# Mutating a minibinder against a DUF1048 domain-containing protein

Target, a DUF1048 domain-containing protein from the Terrabacteria group: MGLMADKQAWRAHVAAVHDLPRDYEVVYLEIQKYVFKVGPVAADGQEKLLAELLQLFQDGAERQADVLDVTGHDVAAFADELIAGVGGVTLMDRYLAE

Starting binder: DLLDEGFRIEVGGKVFRPSMSEEELFEILKKMSWDDVVEAYRLASEAFQKTKSPVVRQFLMNLGGAVHEAMQAKAAEDD

Backbone model:
């Protein structure tokens, strides 16, 4: 069952995000908002992207890594790469392709 | 045509138009079922991948943001 297709799965995802260390949670929520607004709006890629991002952040937090060591210092560029990795088209890609 | 007046997203008996603010979109989505909110997002994502209209793109981005807020609000509800 998909992360967005099942409200209870989404609630579990939200709870797992809130359980992250604060700096991870803040960056995760910024990326999540960005992806919904400007990212790959294709539903099949969106669920995979968010699940993989959460796992990556949980692994980083477990290692006690700085969240910016996980994403790099350009968080928007990191988010664009996630979007591209699931076959999405970023705003910048559409803009440059014109 | 040039004004994109005919463009709309229709789901769950509701109509979403470029003339609506993100807040208006959110208030409609907030009252819809979870499945209808997700379908609104799916339709918006399909349109966003295909359109070159700046007006329609901005509307779809606003709709995507409103969907996100509606999902967060519904997740916070006790059922």
């Amino acid at each position: 069952m998909g992360l967005m297709a099942d409200k209870q799965a989404w609630r579990a995802h939200v709870a797992a995000v809130h359980d992250l260390p604060r700096d991870y949670e803040v960056v995760y929520l910024e990326i999540q908002k960005y992806v919904f607004k400007v990212g790959p709006v294709a539903a099949d890629g969106q669920e995979k992207l968010l699940a993989e991002l959460l796992q990556l952040f949980q692994d980083g937090a477990e290692r006690q890594a700085d969240v910016l060591d996980v994403t790099g210092h350009d968080v928007a560029a990191f988010a664009d790469e996630l979007i591209a990795g699931v076959g999405g088209v970023t705003l910048m890609d559409r803009y440059l392709a014109e | 045509d040039l004004l994109d007046e005919g463009f709309r997203i229709e789901v769950g008996g509701k109509v979403f138009r470029p003339s609506m603010s993100e807040e208006e979109l959110f208030e409609i989505l907030k009252k819809m079922s979870w499945d209808d909110v997700v379908e609104a997002y799916r339709l918006a994502s399909e349109a966003f991948q295909k359109t070159k209209s700046p007006v329609v793109r901005q509307f779809l981005m606003n709709l995507g943001g409103a969907v996100h807020e509606a999902m967060q609000a519904k997740a916070a509800e006790d059922d």

All structures here are predicted, and every outcome is computed from them rather than measured.

## Step 1: Tyr41→Arg, Asn62→Glu, Gly65→Asn

Q: How do these mutations in binder helices 2 and 3 compare with the incumbent, the best design so far?

A: The design ranks far worse, so the starting binder stays. Arg41 keeps tyrosine's contacts with target Met4 and Phe36 and its hydrogen bond to Gln46, but brings charge to a greasy patch. Glu62 has no steady partner. Asn65 presses against target Lys37, which loses its salt bridge to binder Glu22. Any of these could contribute.

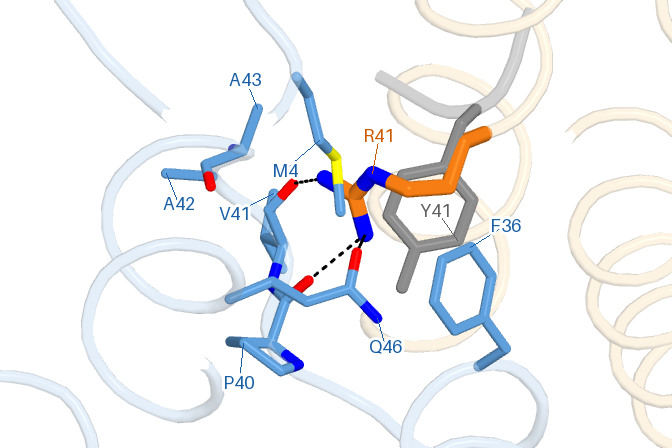
Tyr41→Arg near target Met4, Phe36 and Gln46, with the old side chain gray, the new one orange and target residues blue. Dashes in these pictures mark polar contacts in a single prediction; some don't hold up in repeat predictions, and the text doesn't count them.

## Step 2: Ser45→Phe, Lys74→Tyr, Asp78→Gln

Q: What comes of aromatic rings in helices 2 and 3, plus a neutral residue in the binder's tail?

A: The modelled interaction gets weaker, and all three are dropped. Phe45 lies against target Pro40, Val41 and Ala42 but cannot make serine's hydrogen bond to the Val41 backbone. Tyr74 swaps a backbone hydrogen bond to target Lys7 for packing, while Gln78 bonds to target Arg11. The added contacts apparently fail to offset the losses.

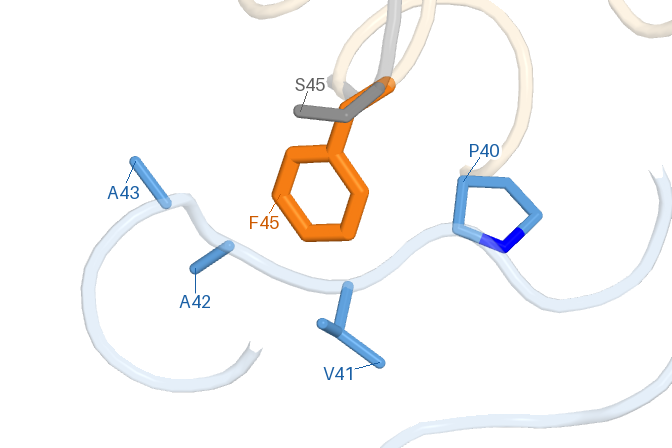
Ser45→Phe beside target Pro40, Val41 and Ala42.

## Step 3: Arg57→Lys

Q: Does the type of positive side chain matter here in helix 3?

A: The mutation is predicted to be neutral and is not kept. Binder Arg57 sits close to the like-charged target Arg94, whereas Lys57 has no steady contact. Any repulsion relieved seems minor.

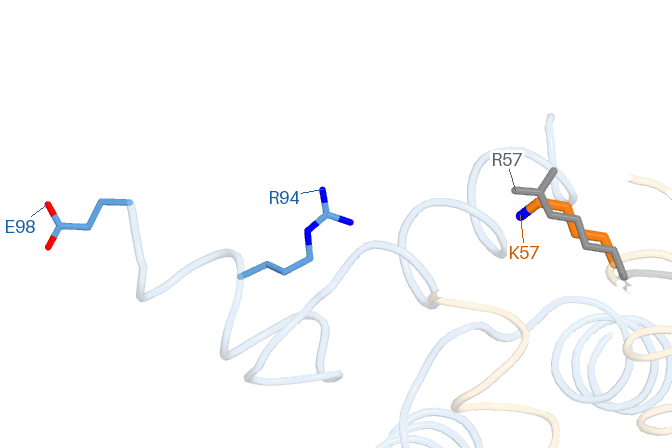
Arg57→Lys with target Arg94 and Glu98.

## Step 4: Val38→Ile, Tyr41→Met, Lys50→Arg

Q: How does the binder respond to three changes along helix 2?

A: It ranks about the same, leaving the incumbent in place. Ile38 only grazes target Met4, which valine packs against. Met41 loses the hydrogen bond to target Gln46 but still covers Met4 and Phe36, as suits a flexible, nonpolar chain. Position 50 has no steady contact either way.

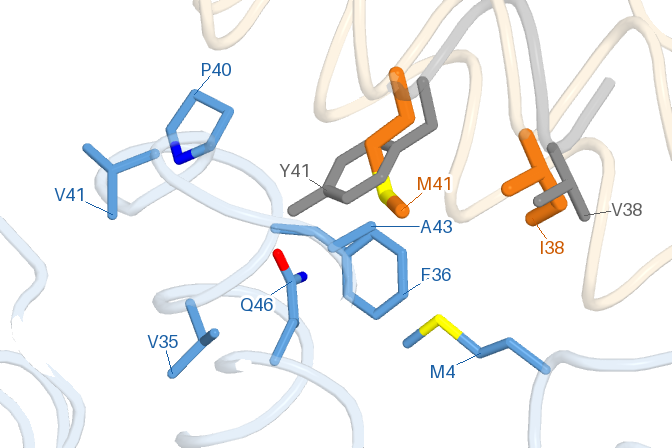
Tyr41→Met and Val38→Ile near target Met4, Phe36 and Gln46.

## Step 5: Lys52→Arg, Met61→Trp, Met71→Asp

Q: What happens when two helix 3 methionines and a loop lysine are replaced?

A: The set is predicted to destabilize the complex and is discarded. Arg52 approaches the like-charged target Arg94. Trp61 keeps contact with target Lys37 but exchanges Val38 for Leu91. Asp71 hydrogen-bonds to target Trp10 while giving up methionine's packing on Met4 and Phe36. The binder also shifts on the target. Charge in that nonpolar patch is a plausible cost, though untested alone.

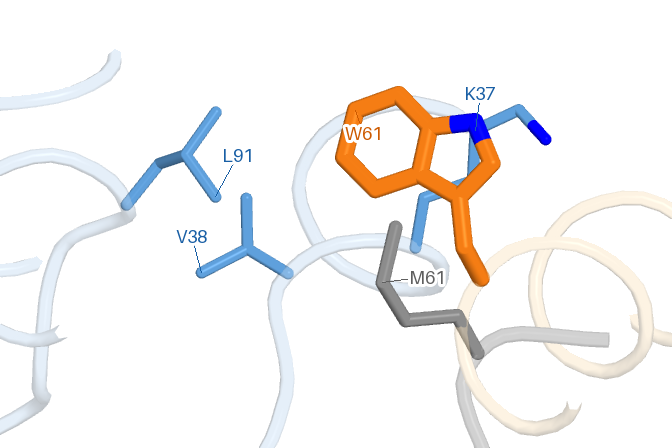
Met61→Trp with target Lys37, Val38 and Leu91.

## Step 6: Lys50→Arg, Met71→His, Glu77→Pro

Q: What about histidine in helix 3 and proline in the tail, alongside Arg50?

A: The modelled interaction gets much weaker, so the incumbent stands. His71 reaches target Met4 and Trp10 but not Phe36. Pro77 loses glutamate's hydrogen bond to target Arg11, made through a backbone atom. Arg50 again has no steady partner, making the other two likelier causes.

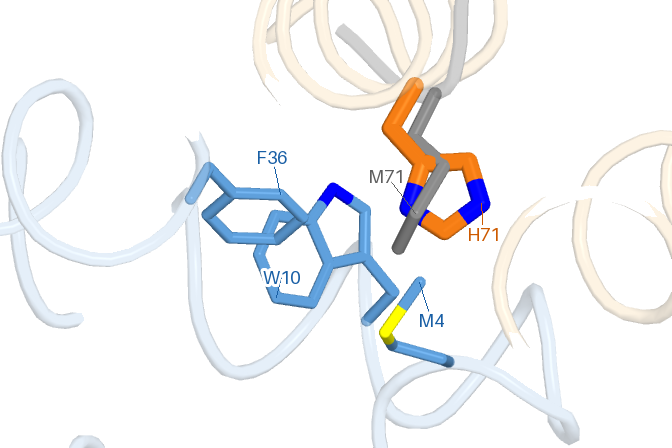
Met71→His among target Met4, Trp10 and Phe36.

## Step 7: Tyr41→Val, Glu77→Ala, Asp79→Leu

Q: How do nonpolar replacements fare in helix 2 and the tail?

A: Together they are predicted to be strongly deleterious, and none is kept. The short Val41 retains target Met4 but misses Phe36 and Gln46. Ala77 loses the bond to target Arg11, and Leu79 cannot form aspartate's salt bridge with target Lys7. Removing acids beside these basic residues may hurt, but the loss at position 41 is inseparable from it.

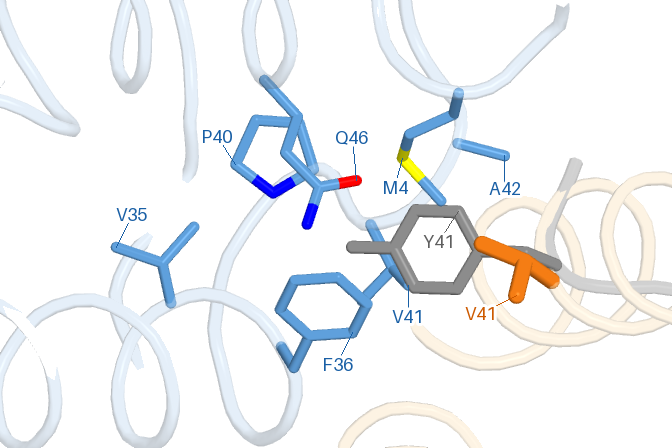
Tyr41→Val with target Met4, Phe36 and Gln46.

## Step 8: Gln49→Leu

Q: What does leucine do late in helix 2?

A: The ranking hardly moves, and glutamine stays. Gln49 only brushes target Val41 and Val89, while Leu49 packs against Val89, as binder Phe48 now does too. The nonpolar match is reasonable but appears to add little.

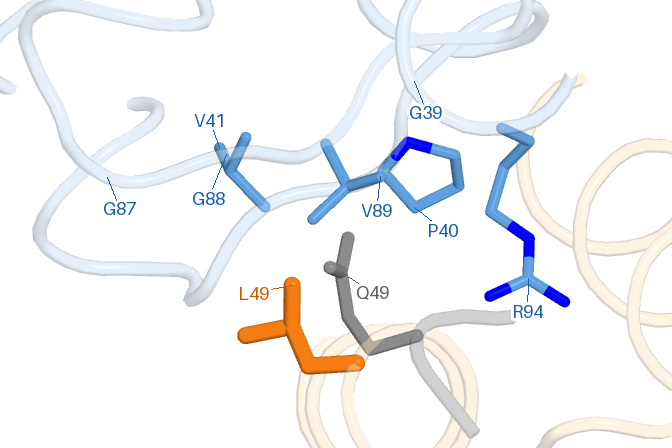
Gln49→Leu near target Val41 and Val89.

## Step 9: Tyr41→Phe

Q: What follows from removing just the tyrosine's hydroxyl?

A: The modelled interaction is essentially unchanged, so tyrosine remains. Phe41 packs against target Met4, Phe36 and Gln46 as before and adds Pro40. The hydrogen bond to Gln46 disappears, suggesting that it is dispensable.

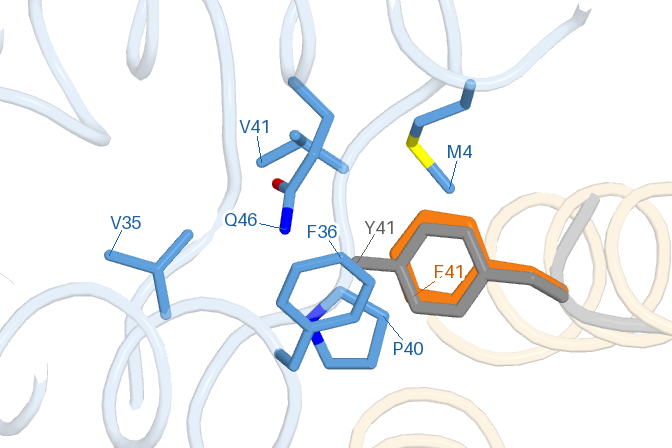
Tyr41→Phe among target Met4, Phe36, Pro40 and Gln46.

## Step 10: Lys74→Gln

Q: Does the charge near the end of helix 3 matter?

A: Removing it is predicted to be neutral, and the incumbent holds. Both Lys74 and Gln74 form a hydrogen bond with target Lys7 that involves the backbone, which may explain why the swap counts for little.

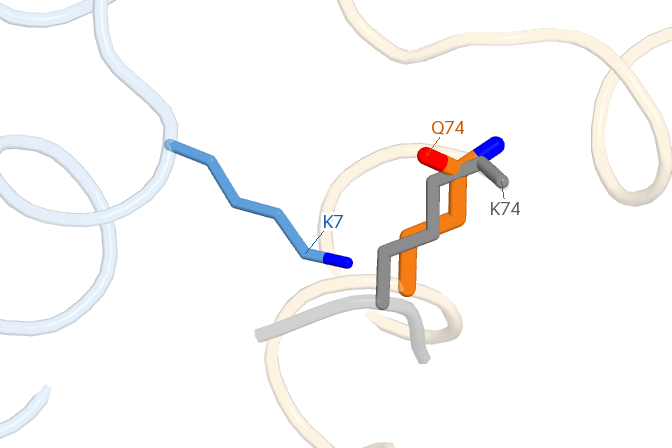
Lys74→Gln beside target Lys7.

## Step 11: Asp78→Pro

Q: What does proline do at the tail's penultimate position?

A: This design ranks better and becomes the incumbent. Asp78 merely grazes target Arg11, and Pro78 is only in light contact with Lys7 and Arg11. Farther away, binder Trp34 gains packing on target Asp6, but that also occurs in neutral steps. The contacts do not explain the gain; proline may restrain a floppy tail.

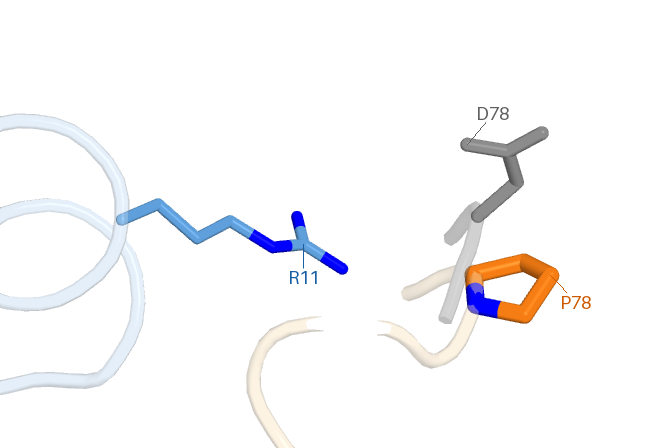
Asp78→Pro beside target Arg11.

## Step 12: Glu69→Asp

Q: What is the effect of shortening an acid in helix 3?

A: The mutation is predicted to stabilize the complex and is carried forward with Pro78. Glu69 has no steady partner, but Asp69 forms a salt bridge with target Lys33, as binder Glu22 now does too. The shorter chain probably places its charge better. Elsewhere, binder Tyr41 gains a hydrogen bond to the target's Phe36 backbone, and target Trp10 exchanges its bond to binder Gln72 for a backbone bond with Met71.

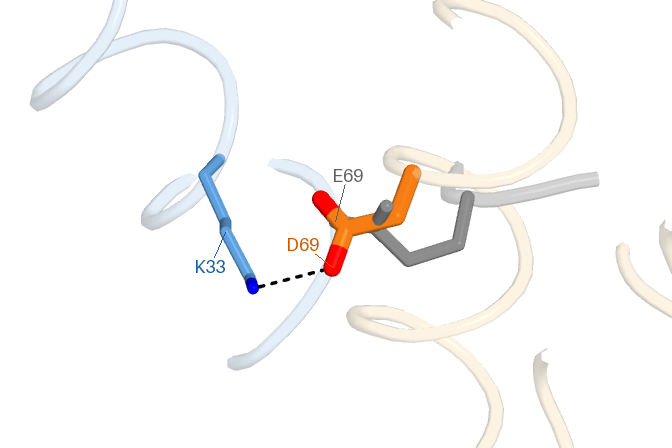
Glu69→Asp beside target Lys33.

## Step 13: Tyr41→Gln

Q: How does an uncharged polar chain compare with the ring in helix 2?

A: It ranks about level with the incumbent and is not adopted. Gln41 only skims target Met4, Phe36 and Gln46, giving up tyrosine's packing and hydrogen bonds. The contacts do not explain this tolerance, but the ring is evidently not essential in this model.

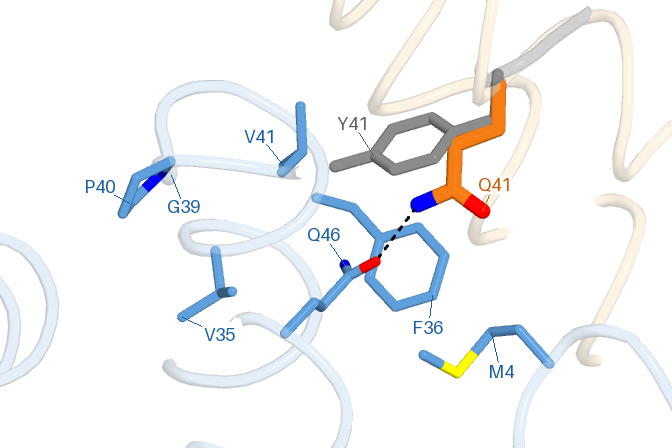
Tyr41→Gln near target Met4, Phe36 and Gln46.

## Step 14: Asn62→Asp, Gly64→Arg, Gln72→Met

Q: What results from two new charges and a methionine in helix 3?

A: The modelled interaction gets stronger, and all three join the incumbent. Where glycine scarcely meets the target, Arg64 packs along target Phe36 and Lys37 and hydrogen-bonds to the Phe36 and Gly39 backbone. Arginine's long stem and donor-rich tip suit this helix end and loop. Met72 trades a hydrogen bond to target Gln32 for nonpolar packing on Trp10, Val14 and Leu29. Asp62 has no steady contact, so the other two are likelier contributors, though neither is tested alone.

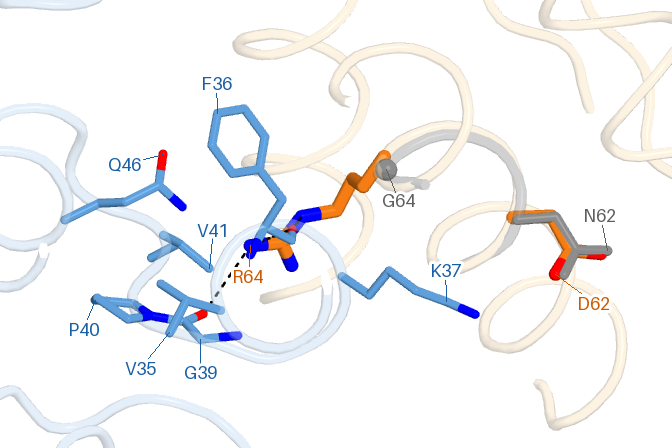
Gly64→Arg and Asn62→Asp near target Phe36, Lys37 and Gly39.

## Step 15: His68→Lys

Q: What changes when lysine replaces the histidine in helix 3?

A: The design ranks worse, so histidine stays. Lys68 still lies against target Gln32, Lys33 and Phe36 but loses the hydrogen bond to Gln32. Binder Glu22 also loses its salt bridge to Lys33. A positive charge beside that target lysine may disturb the acidic pairing around it.

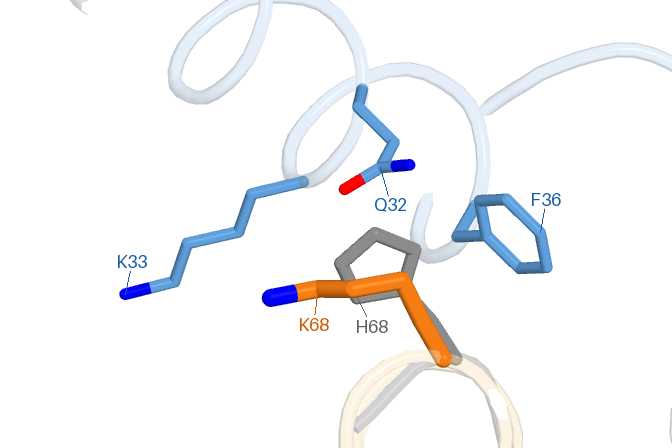
His68→Lys with target Gln32, Lys33 and Phe36.

## Step 16: Arg64→Leu, Met71→Ala, Lys74→Glu

Q: How do two smaller side chains and a charge reversal in helix 3 fare?

A: The combination is predicted to be deleterious and is dropped. Leu64 keeps only its packing on target Lys37, losing the backbone hydrogen bonds. Ala71 retains target Trp10 but no longer reaches Met4 or Phe36. Glu74 gains salt bridges with target Lys7 and Arg11, which apparently cannot compensate for the losses around Phe36.

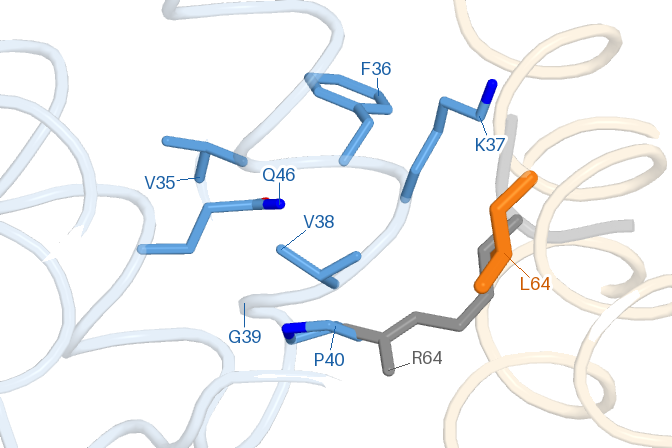
Arg64→Leu near target Phe36, Lys37 and Gly39.

## The final design

The best design is the incumbent from step 14, carrying Asn62→Asp, Gly64→Arg, Glu69→Asp, Gln72→Met and Asp78→Pro. It ranks far better than the start, and its interface is predicted with confidence.

Final binder: DLLDEGFRIEVGGKVFRPSMSEEELFEILKKMSWDDVVEAYRLASEAFQKTKSPVVRQFLMDLRGAVHDAMMAKAAEPD

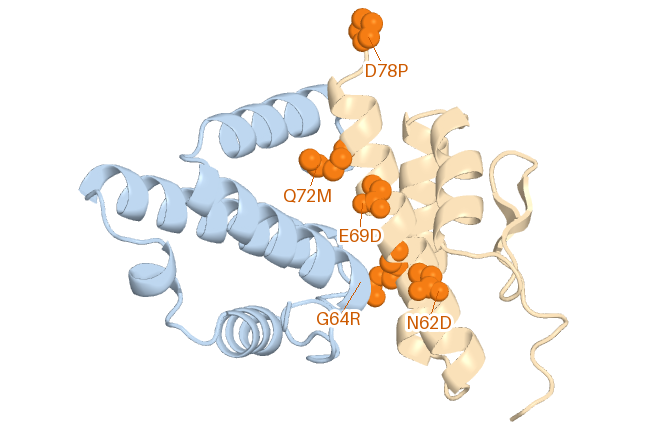
The final complex, with the target pale blue, the binder pale orange and side chains that differ from the start as orange spheres.

## What this target wants from a binder

The predictions favor nonpolar cover for target Met4, Trp10 and Phe36, supplied by binder Trp34, Val38, Tyr41 and Met71, with Met72 extending it to Val14 and Leu29. Every replacement of Met71 ranks worse, though always alongside other mutations. Position 41 is more forgiving: phenylalanine and glutamine are neutral alone and methionine is neutral in a group, whereas arginine and valine appear only in far worse combinations.

Around this patch, the models favor well-placed polar groups: binder Arg64 against the target's Phe36 and Gly39 backbone, His68 against target Gln32, and Asp69 with Glu22 against target Lys33. In the tail they favor proline at 78, with Glu77 and Asp79 left to meet target Arg11.

The predictions argue against lysine at 68 and, less firmly, against replacing Met71, shortening Arg64 or removing the acids at 77 and 79. They also caution against choosing a mutation for its new contacts alone, since several designs gain some and still rank no better.